Side-chain swaps in a nanobody designed against a DUF3303 domain-containing protein

The target is a DUF3303 domain-containing protein from Bacteroidota, possibly just one domain of it.

Target sequence: MKLTDSCAGFSKLRIQWIYYRFKLRLKTVVMARYLVEVSHSADKIECLRSIQIFLSTGSHFLTNADWGCLDGEHKAWFIMEVDSKDEALRIVPSFYWKDTKITLLNKFKLKEVEELLRQHRV

Starting nanobody, numbered sequentially along the chain: QVQLVESGGGLVQAGGSLRLSCTASGYTVRDYAFAWYRQAPGKERELVAAITTSGLTDYADSVKGRFTISRDNTKNTVSLQMDSLKPEDTAVYYCNAFKNYDGSSGGDDFWGQGTQVTVSS

Computed backbone of the complex, before any changes:
């Protein structure tokens, strides 16, 4: 009987294939949504200077960034749809690059998740 | 442990060129973004140029068109080609390695010891 190795396929190898297919789908998206998070100084004056820089750029994304400073979270956030993390980073002034975190964002539909789970459980 | 070593500094006449190199040991440069900073005596350290892991570059306005940052992952080096040098470019130049896209929370920010560039008029 070969169910444990080949037919059962839902051991570690099958789980890896499900996640791999999911990652490949994300990788082939020409345009993707990225959350850009820029950290800045907690110093009040430096925070105001960062806000001034963002508002002065003429960039739609930087001028419409959301800020957490009043809640003690010294960061700015915006979302863009672009084809890579580098294209998202290009909007950010290079002074801030080492303080910039970029996360690929995804939305899921319930049916997609249920199908992936069925493949895992089958 | 990562160590960054700058080289290629020296004395040069205005209008001349220098090429700075930054060699990483203990780490591959492929995984890091790099920046060159400079600091003149009595002045704050300023960003000169940066390059990401994928090769996206940017420059301070004062050096655009004269300086070129590049990376060679096979030689484990990052370079700054400095052309049309001016006396105001005189400074200690520092190589800095950081993880791009991960923000400042990664804790992997490394600096070299610096190399002196002096531009005579």
């Amino acid at each position: 009987m070969k169910l444990t190795d080949s037919c059962a396929g839902f051991s570690k190898l099958r789980i890896q294939w499900i996640y791999y297919r999911f990652k490949l789908r994300l990788k082939t998206v020409v345009m993707a949504r990225y959350l850009v998070e820029v950290s800045h100084s907690a110093d009040k004056i430096e925070c105001l200077r960062s806000i001034q820089i963002f508002l002065s750029t003429g960039s739609h994304f930087l001028t419409n960034a959301d800020w957490g400073c009043l809640d003690g979270e010294h960061k700015a956030w915006f979302i863009m749809e672009v084809d890579s993390k580098d294209e998202a980073l290009r909007i950010v002034p290079s002074f801030y690059w080492k303080d910039t975190k970029i996360t690929l964002l995804n939305k899921f539909k319930l049916k997609e998740v249920e199908e992936l789970l069925r493949q895992h459980r089958v | 442990q990562v160590q960054l070593v700058e080289s290629g500094g020296g004395l040069v006449q205005a209008g001349g060129s220098l090429r700075l190199s930054c060699t990483a040991s203990g780490y591959t440069v492929r995984d890091y973004a790099f920046a060159w900073y400079r600091q003149a005596p009595g002045k704050e350290r300023e960003l000169v140029a940066a390059i990401t892991t994928s090769g996206l570059t940017d420059y301070a306005d004062s050096v655009k068109g004269r300086f070129t940052i590049s990376r060679d992952n096979t030689k484990n080096t990052v370079s700054l080609q400095m052309d049309s040098l001016k006396p105001e470019d005189t400074a200690v130049y520092y190589c800095n390695a950081f993880k791009n896209y991960d923000g400042s929370s990664g804790g992997d920010d490394f600096w070299g010891q610096g190399t002196q560039v002096t531009v005579s008029s």

All structures and outcomes here are computed rather than measured, with the effect of each swap inferred from a predicted interface.

Mutant L56I+S104N is predicted to behave as a weaker binder than the starting design, which is the first baseline. In the baseline, L56 of the binder's CDR2 lies against target D86, R90 and W97, while S104 of CDR3 only grazes target K98. The mutant cannot be placed on the target with confidence, so its new contacts are unknown. Isoleucine branches closer to the backbone than leucine and may fit that helical surface less well, but the asparagine could also be responsible. Neither swap is kept.

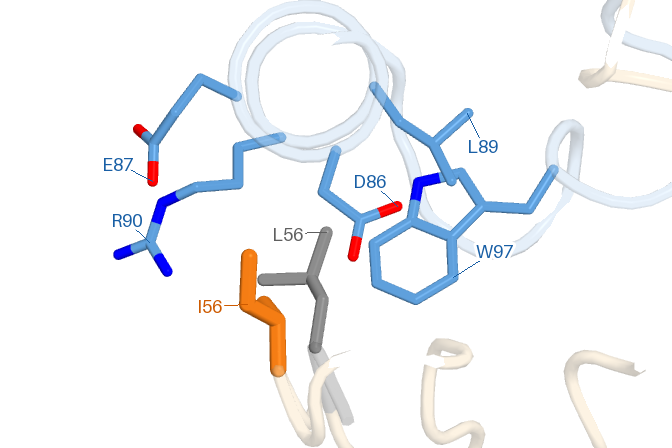
L56I beside target D86, L89, R90 and W97, with the old side chain in gray, the new one in orange and target residues in blue. Dashes in these pictures mark polar contacts in a single prediction; only those that persist from model to model count as bonds in the text.

The S104Y+D109Y mutant is expected to bind the target less tightly than the baseline. Binder D109, in CDR3, forms a salt bridge with target K98, the lysine that S104 brushes. The swaps remove that negative charge and bring two large rings into the loop, and no reliable complex emerges. Losing the charge pair is a plausible cause, though added bulk at 104 cannot be excluded. The baseline stands.

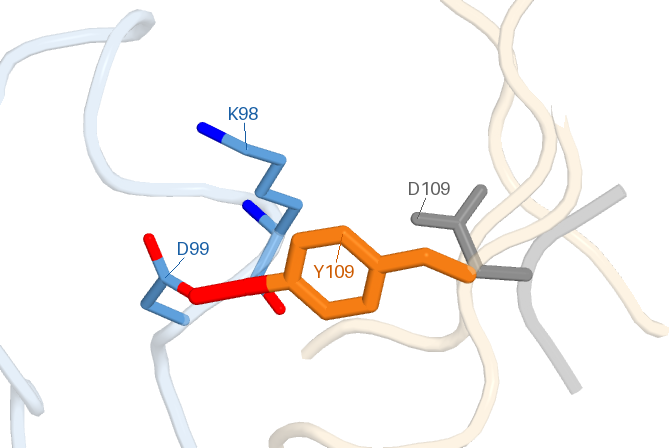
D109Y with target K98 and D99.

For mutant S54F+F98W, predicted target binding is roughly preserved. In CDR2, binder S54 hydrogen-bonds to target D86, and the phenylalanine instead rests against D86 and L89. In CDR3, W98 covers target W97 and K98 just as F98 does. Elsewhere, binder S104 gains a hydrogen bond to target D99, and binder L56 loses touch with target D86. The gains and losses may cancel. Both rings are accommodated, but without a clear benefit the pair is not carried forward.

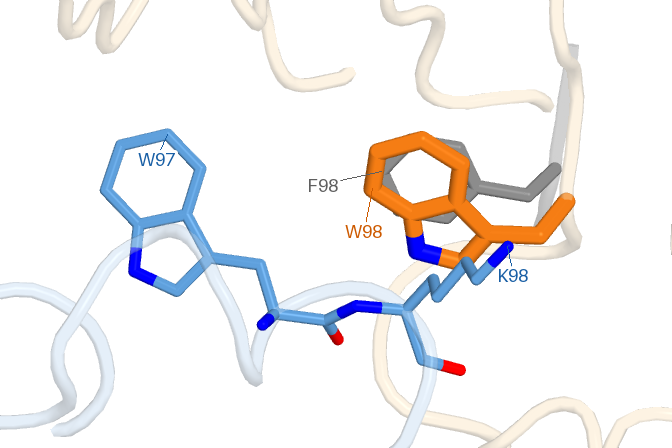
F98W with target W97 and K98.

Mutant D102Q+S104R is predicted to behave as an improved binder. Binder position 102, in CDR3, only skims target T100 and K101, whether it is aspartate or glutamine. The visible change is at 104, where the serine contributes little and the arginine lies along target D99 and forms a salt bridge with it. A long, positive side chain suits this acidic loop residue and is the likelier source of the gain, although removing the charge at 102 may help too. The mutant becomes the baseline.

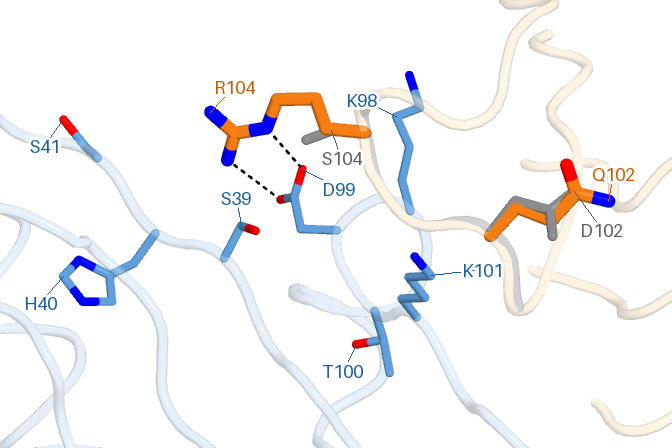
S104R and D102Q near target K98, D99, T100 and K101.

As modelled, the T52S+G103R mutant may well bind far less tightly than the new baseline. There, T52 of the binder's CDR2 hydrogen-bonds to target D86 and touches W97, and G103 of CDR3 makes a backbone-to-backbone hydrogen bond with target T100, on a strand. The mutant yields no trustworthy arrangement of the two chains. Serine retains the hydroxyl of threonine, so suspicion falls more on the arginine, which puts a long side chain where the backbones approach closely. Both swaps are dropped.

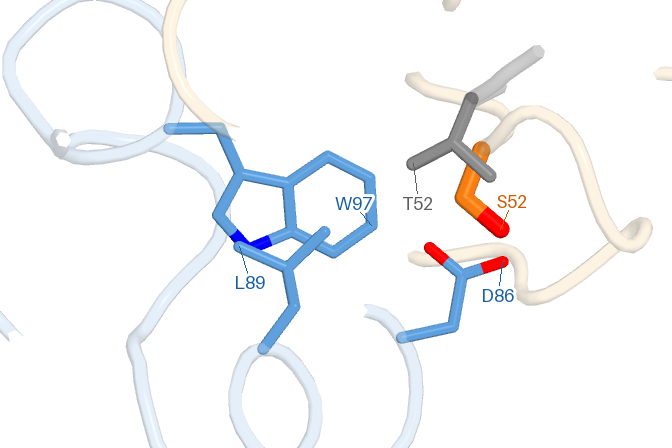
T52S with target D86, L89 and W97.

For mutant L56R+D58E, predicted binding is sharply diminished. Binder L56 now sits among target D86, L89, R90 and W97, and its CDR2 neighbor D58 hydrogen-bonds to target S94 while leaning on S94 and W97. Where the mutant would sit is uncertain. An arginine at 56 would bring a positive charge into a partly hydrophobic patch beside target R90, and the longer glutamate might overshoot S94. Either could account for the loss, and the baseline is unchanged.

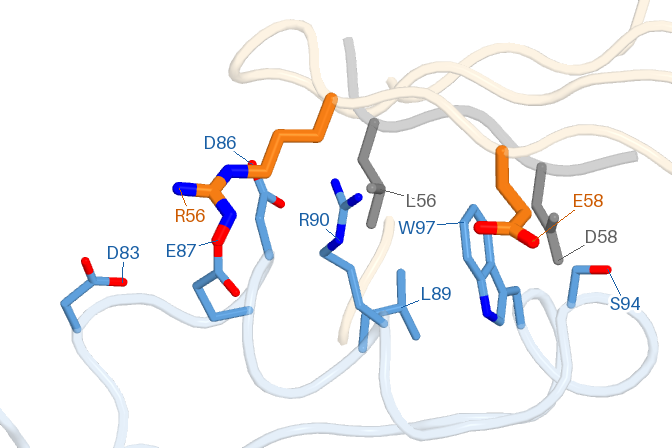
L56R and D58E with target D86, L89, R90, S94 and W97.

Mutant Q102T+G103P is predicted to behave as a severely compromised binder. Binder Q102 has only glancing contact with target T100 and K101, whereas G103 supplies the backbone bond to T100. No dependable complex is obtained. Proline has no amide hydrogen to donate and restricts the backbone, so it is a poor match for pairing with a strand and probably matters more than the threonine. Neither swap is retained.

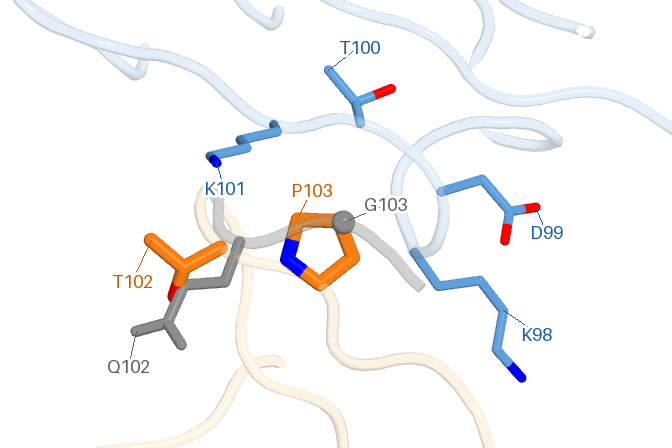
G103P and Q102T near target K98, D99, T100 and K101.

The T52E+S54A mutant is expected to bind much more weakly than the baseline. The hydroxyls of binder T52 and S54 both hydrogen-bond to target D86, and this mutant has neither. Its binding mode is unresolved, but the glutamate would place a negative charge next to that aspartate and crowd target W97. Since S54F gives up the hydroxyl at 54 with no net penalty in its own pairing, T52E looks the more damaging swap. The pair is discarded.

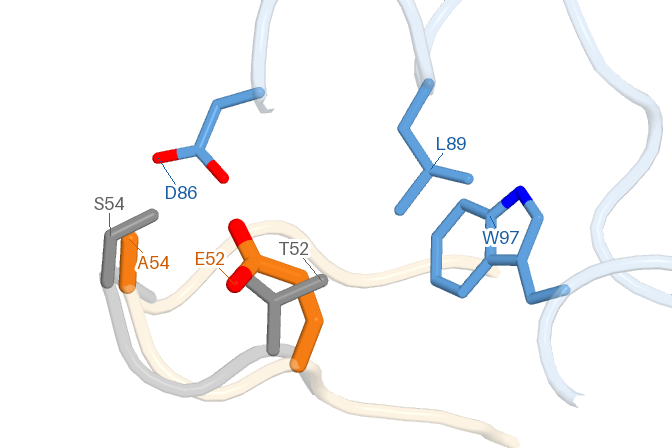
T52E and S54A with target D86, L89 and W97.

For mutant A50Y+F98Q, predicted binding drops steeply. Binder A50, in CDR2, and F98 both press on target W97, and F98 also contacts target K98. The prediction finds no convincing fit for the mutant. Tyrosine may be too big for the space that a methyl group fills, while glutamine takes away an aromatic face suited to the tryptophan and the lysine's hydrocarbon stem. The two effects cannot be separated, and the baseline stays.

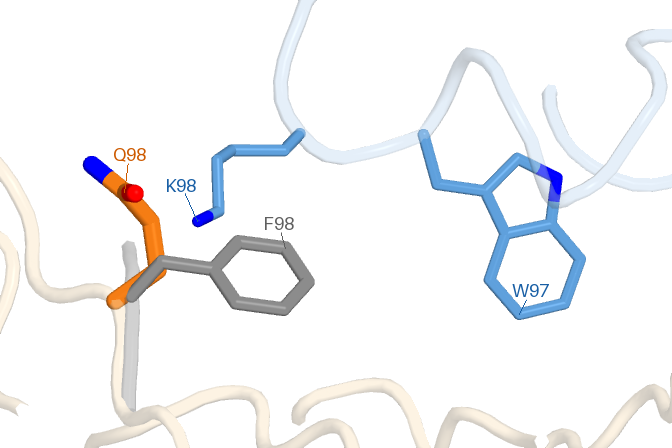
F98Q with target W97 and K98, shown with the mutant laid onto the baseline's pose.

Mutant G103H+R104D is predicted to behave as a much poorer binder. It alters both the binder glycine that pairs with target T100 and the arginine that bridges to target D99, and it cannot be docked with any certainty. Aspartate at 104 would turn an attraction into a repulsion, and histidine adds a ring at the close backbone contact. Both swaps are plausible liabilities, and neither goes forward.

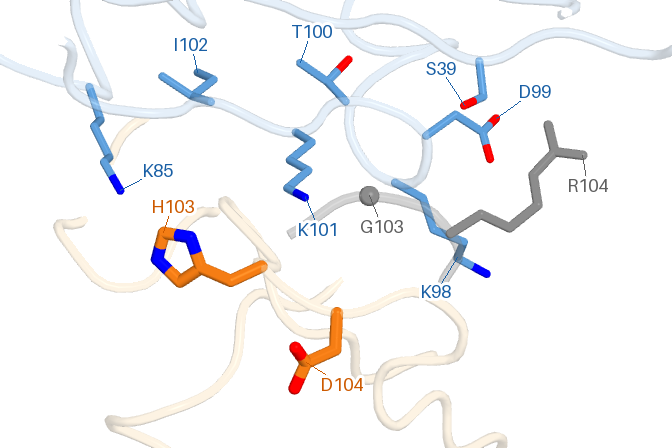
G103H and R104D near target K98, D99, T100 and K101, shown with the mutant laid onto the baseline's pose.

As modelled, the S54W+G103Y mutant may well bind far less tightly than the baseline. Large aromatics replace binder S54, which bonds to target D86, and binder G103, which bonds to target T100. The new contacts cannot be read, because the complex is too uncertain. Position 54 has already accommodated a phenylalanine, while each mutant so far that replaces G103 fares badly. That points toward the tyrosine without clearing the tryptophan. The baseline holds.

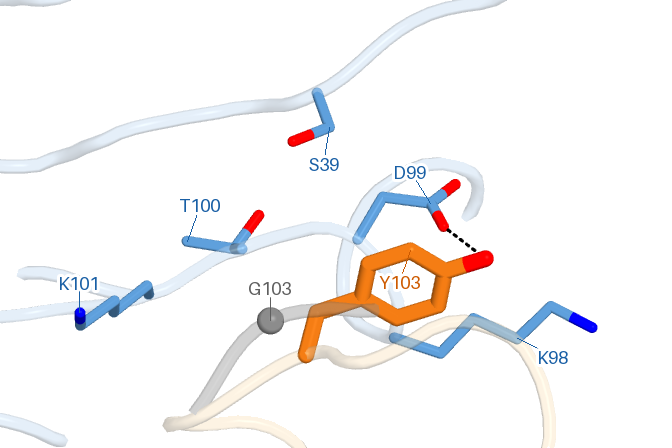
G103Y near target K98, D99, T100 and K101.

For mutant S54G+G103I, predicted binding is diminished. Binder G54 loses the serine's hydrogen bond and is left just within reach of target D86. Binder I103 rests on target K101 but no longer makes the backbone bond to T100, which passes to binder Q102. This shift suggests that a side chain at 103 makes the loop meet the strand in a less favorable way, though the loss at 54 could contribute. The mutant is set aside.

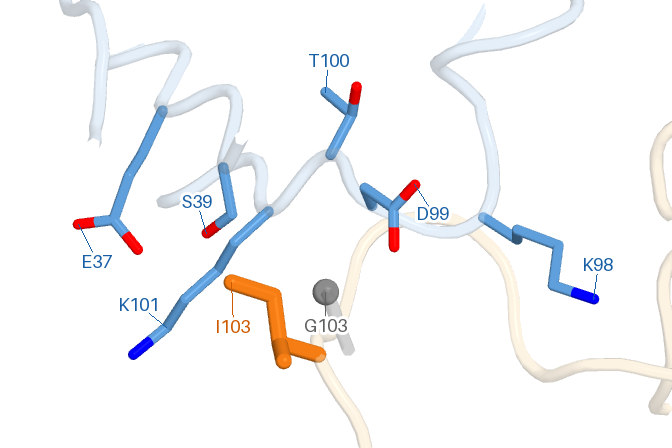
G103I with target D99, T100 and K101.

Mutant T52S+S54G is predicted to behave as a stronger binder than the baseline. Binder S52 keeps the threonine's hydrogen bond to target D86 and its contact with W97, while G54 again has almost no hold on D86. Binder D58 gains a hydrogen bond to the backbone of target S94. Smaller residues may let CDR2 settle better against the helical surface, though neither swap can be credited alone. Each has already appeared alongside a replacement of G103 in a mutant predicted to be weaker, which strengthens the case against changing that glycine. This mutant is the new baseline.

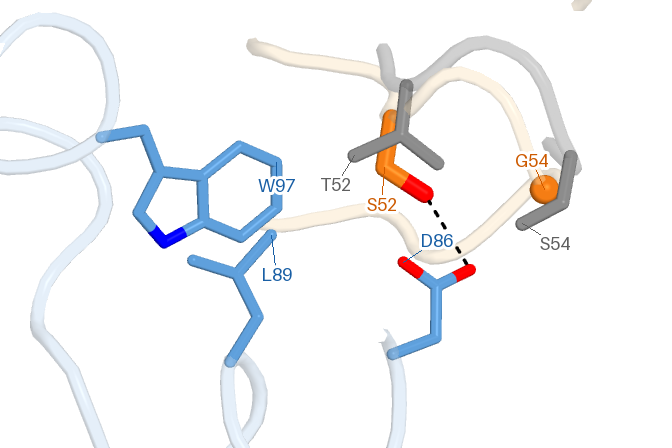
T52S and S54G with target D86, L89 and W97.

The L56I+D109Y mutant is expected to bind less tightly than this baseline. Binder I56 still touches target D86, R90 and W97, but loses the leucine's contact with L89. Binder Y109 lies against target K98 and hydrogen-bonds to its backbone and to target D99, at the cost of the salt bridge to K98. The backbone of binder G54 also picks up a bond to target D86. These additions apparently do not make up for the lost charge pair, the poorer fit at 56, or both. Each swap has now featured in two mutants predicted to be weaker, and neither is kept.

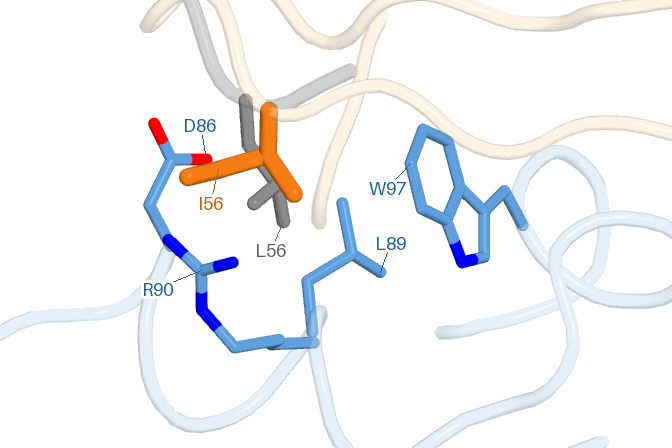
L56I with target D86, L89, R90 and W97.

For mutant T53S+F98W, predicted binding is enhanced. Binder position 53, in CDR2, makes no lasting contact with the target as either threonine or serine, and W98 meets target W97 and K98 as the phenylalanine does. Elsewhere, binder S52 loses contact with target W97, D58 loses its bond to the backbone of target S94, and R104 no longer lies along target D99, though their salt bridge remains. The contacts do not explain the gain. The larger ring may cover its partners better, but F98W brings no net gain when paired with S54F on the starting design, so the credit remains open. Both swaps are kept.

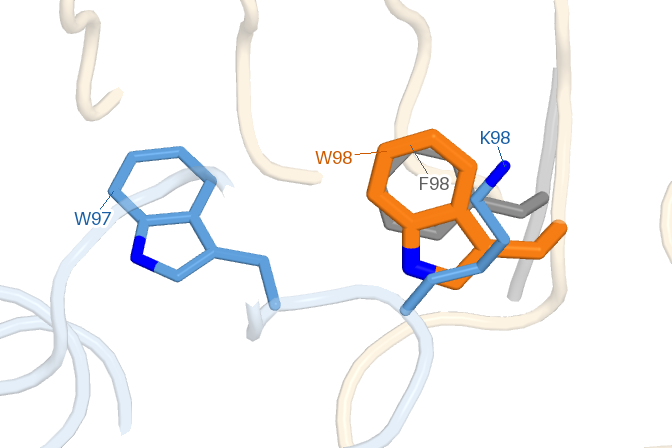
F98W with target W97 and K98.

The best design overall is T52S+T53S+S54G+F98W+D102Q+S104R. It is predicted to bind far better than the starting nanobody, and its interface is modelled with confidence.

Final sequence: QVQLVESGGGLVQAGGSLRLSCTASGYTVRDYAFAWYRQAPGKERELVAAISSGGLTDYADSVKGRFTISRDNTKNTVSLQMDSLKPEDTAVYYCNAWKNYQGRSGGDDFWGQGTQVTVSS

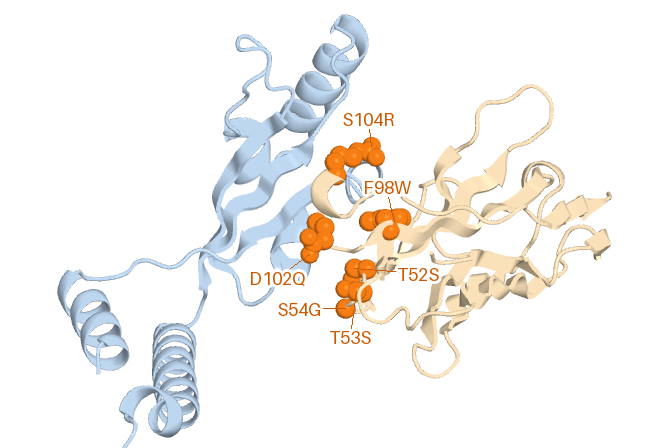
The whole final complex, with the target in pale blue, the binder in pale orange and the side chains that differ from the start as orange spheres.

On the target's helical surface, the predictions favor a close fit around W97, made by a small residue at binder 50, leucine at 56 and an aromatic at 98, with tryptophan in the best design. Target D86 takes hydrogen bonds from a small hydroxyl side chain at binder 52 and from Y101, while binder 54 can do without one and is glycine in the best design. Target S94 is met by binder D58 and framework L47. Along the target's loop and strand, the predictions favor complementary charges and backbone pairing: binder D109 and N96 at target K98, arginine at binder 104 for target D99, and the backbones of binder G103 and Y101 against target T100 and I102. Binder Y101, N96 and L47 are never swapped, so their roles rest on contacts alone.

Because every mutant carries two swaps, the cautions are inferences too. The predictions argue most consistently against any side chain at binder 103. They also disfavor acids facing target D86 or D99, isoleucine or arginine at binder 56, trading the charge at 109 for a tyrosine, and the combination of bulk at 50 with a polar residue at 98.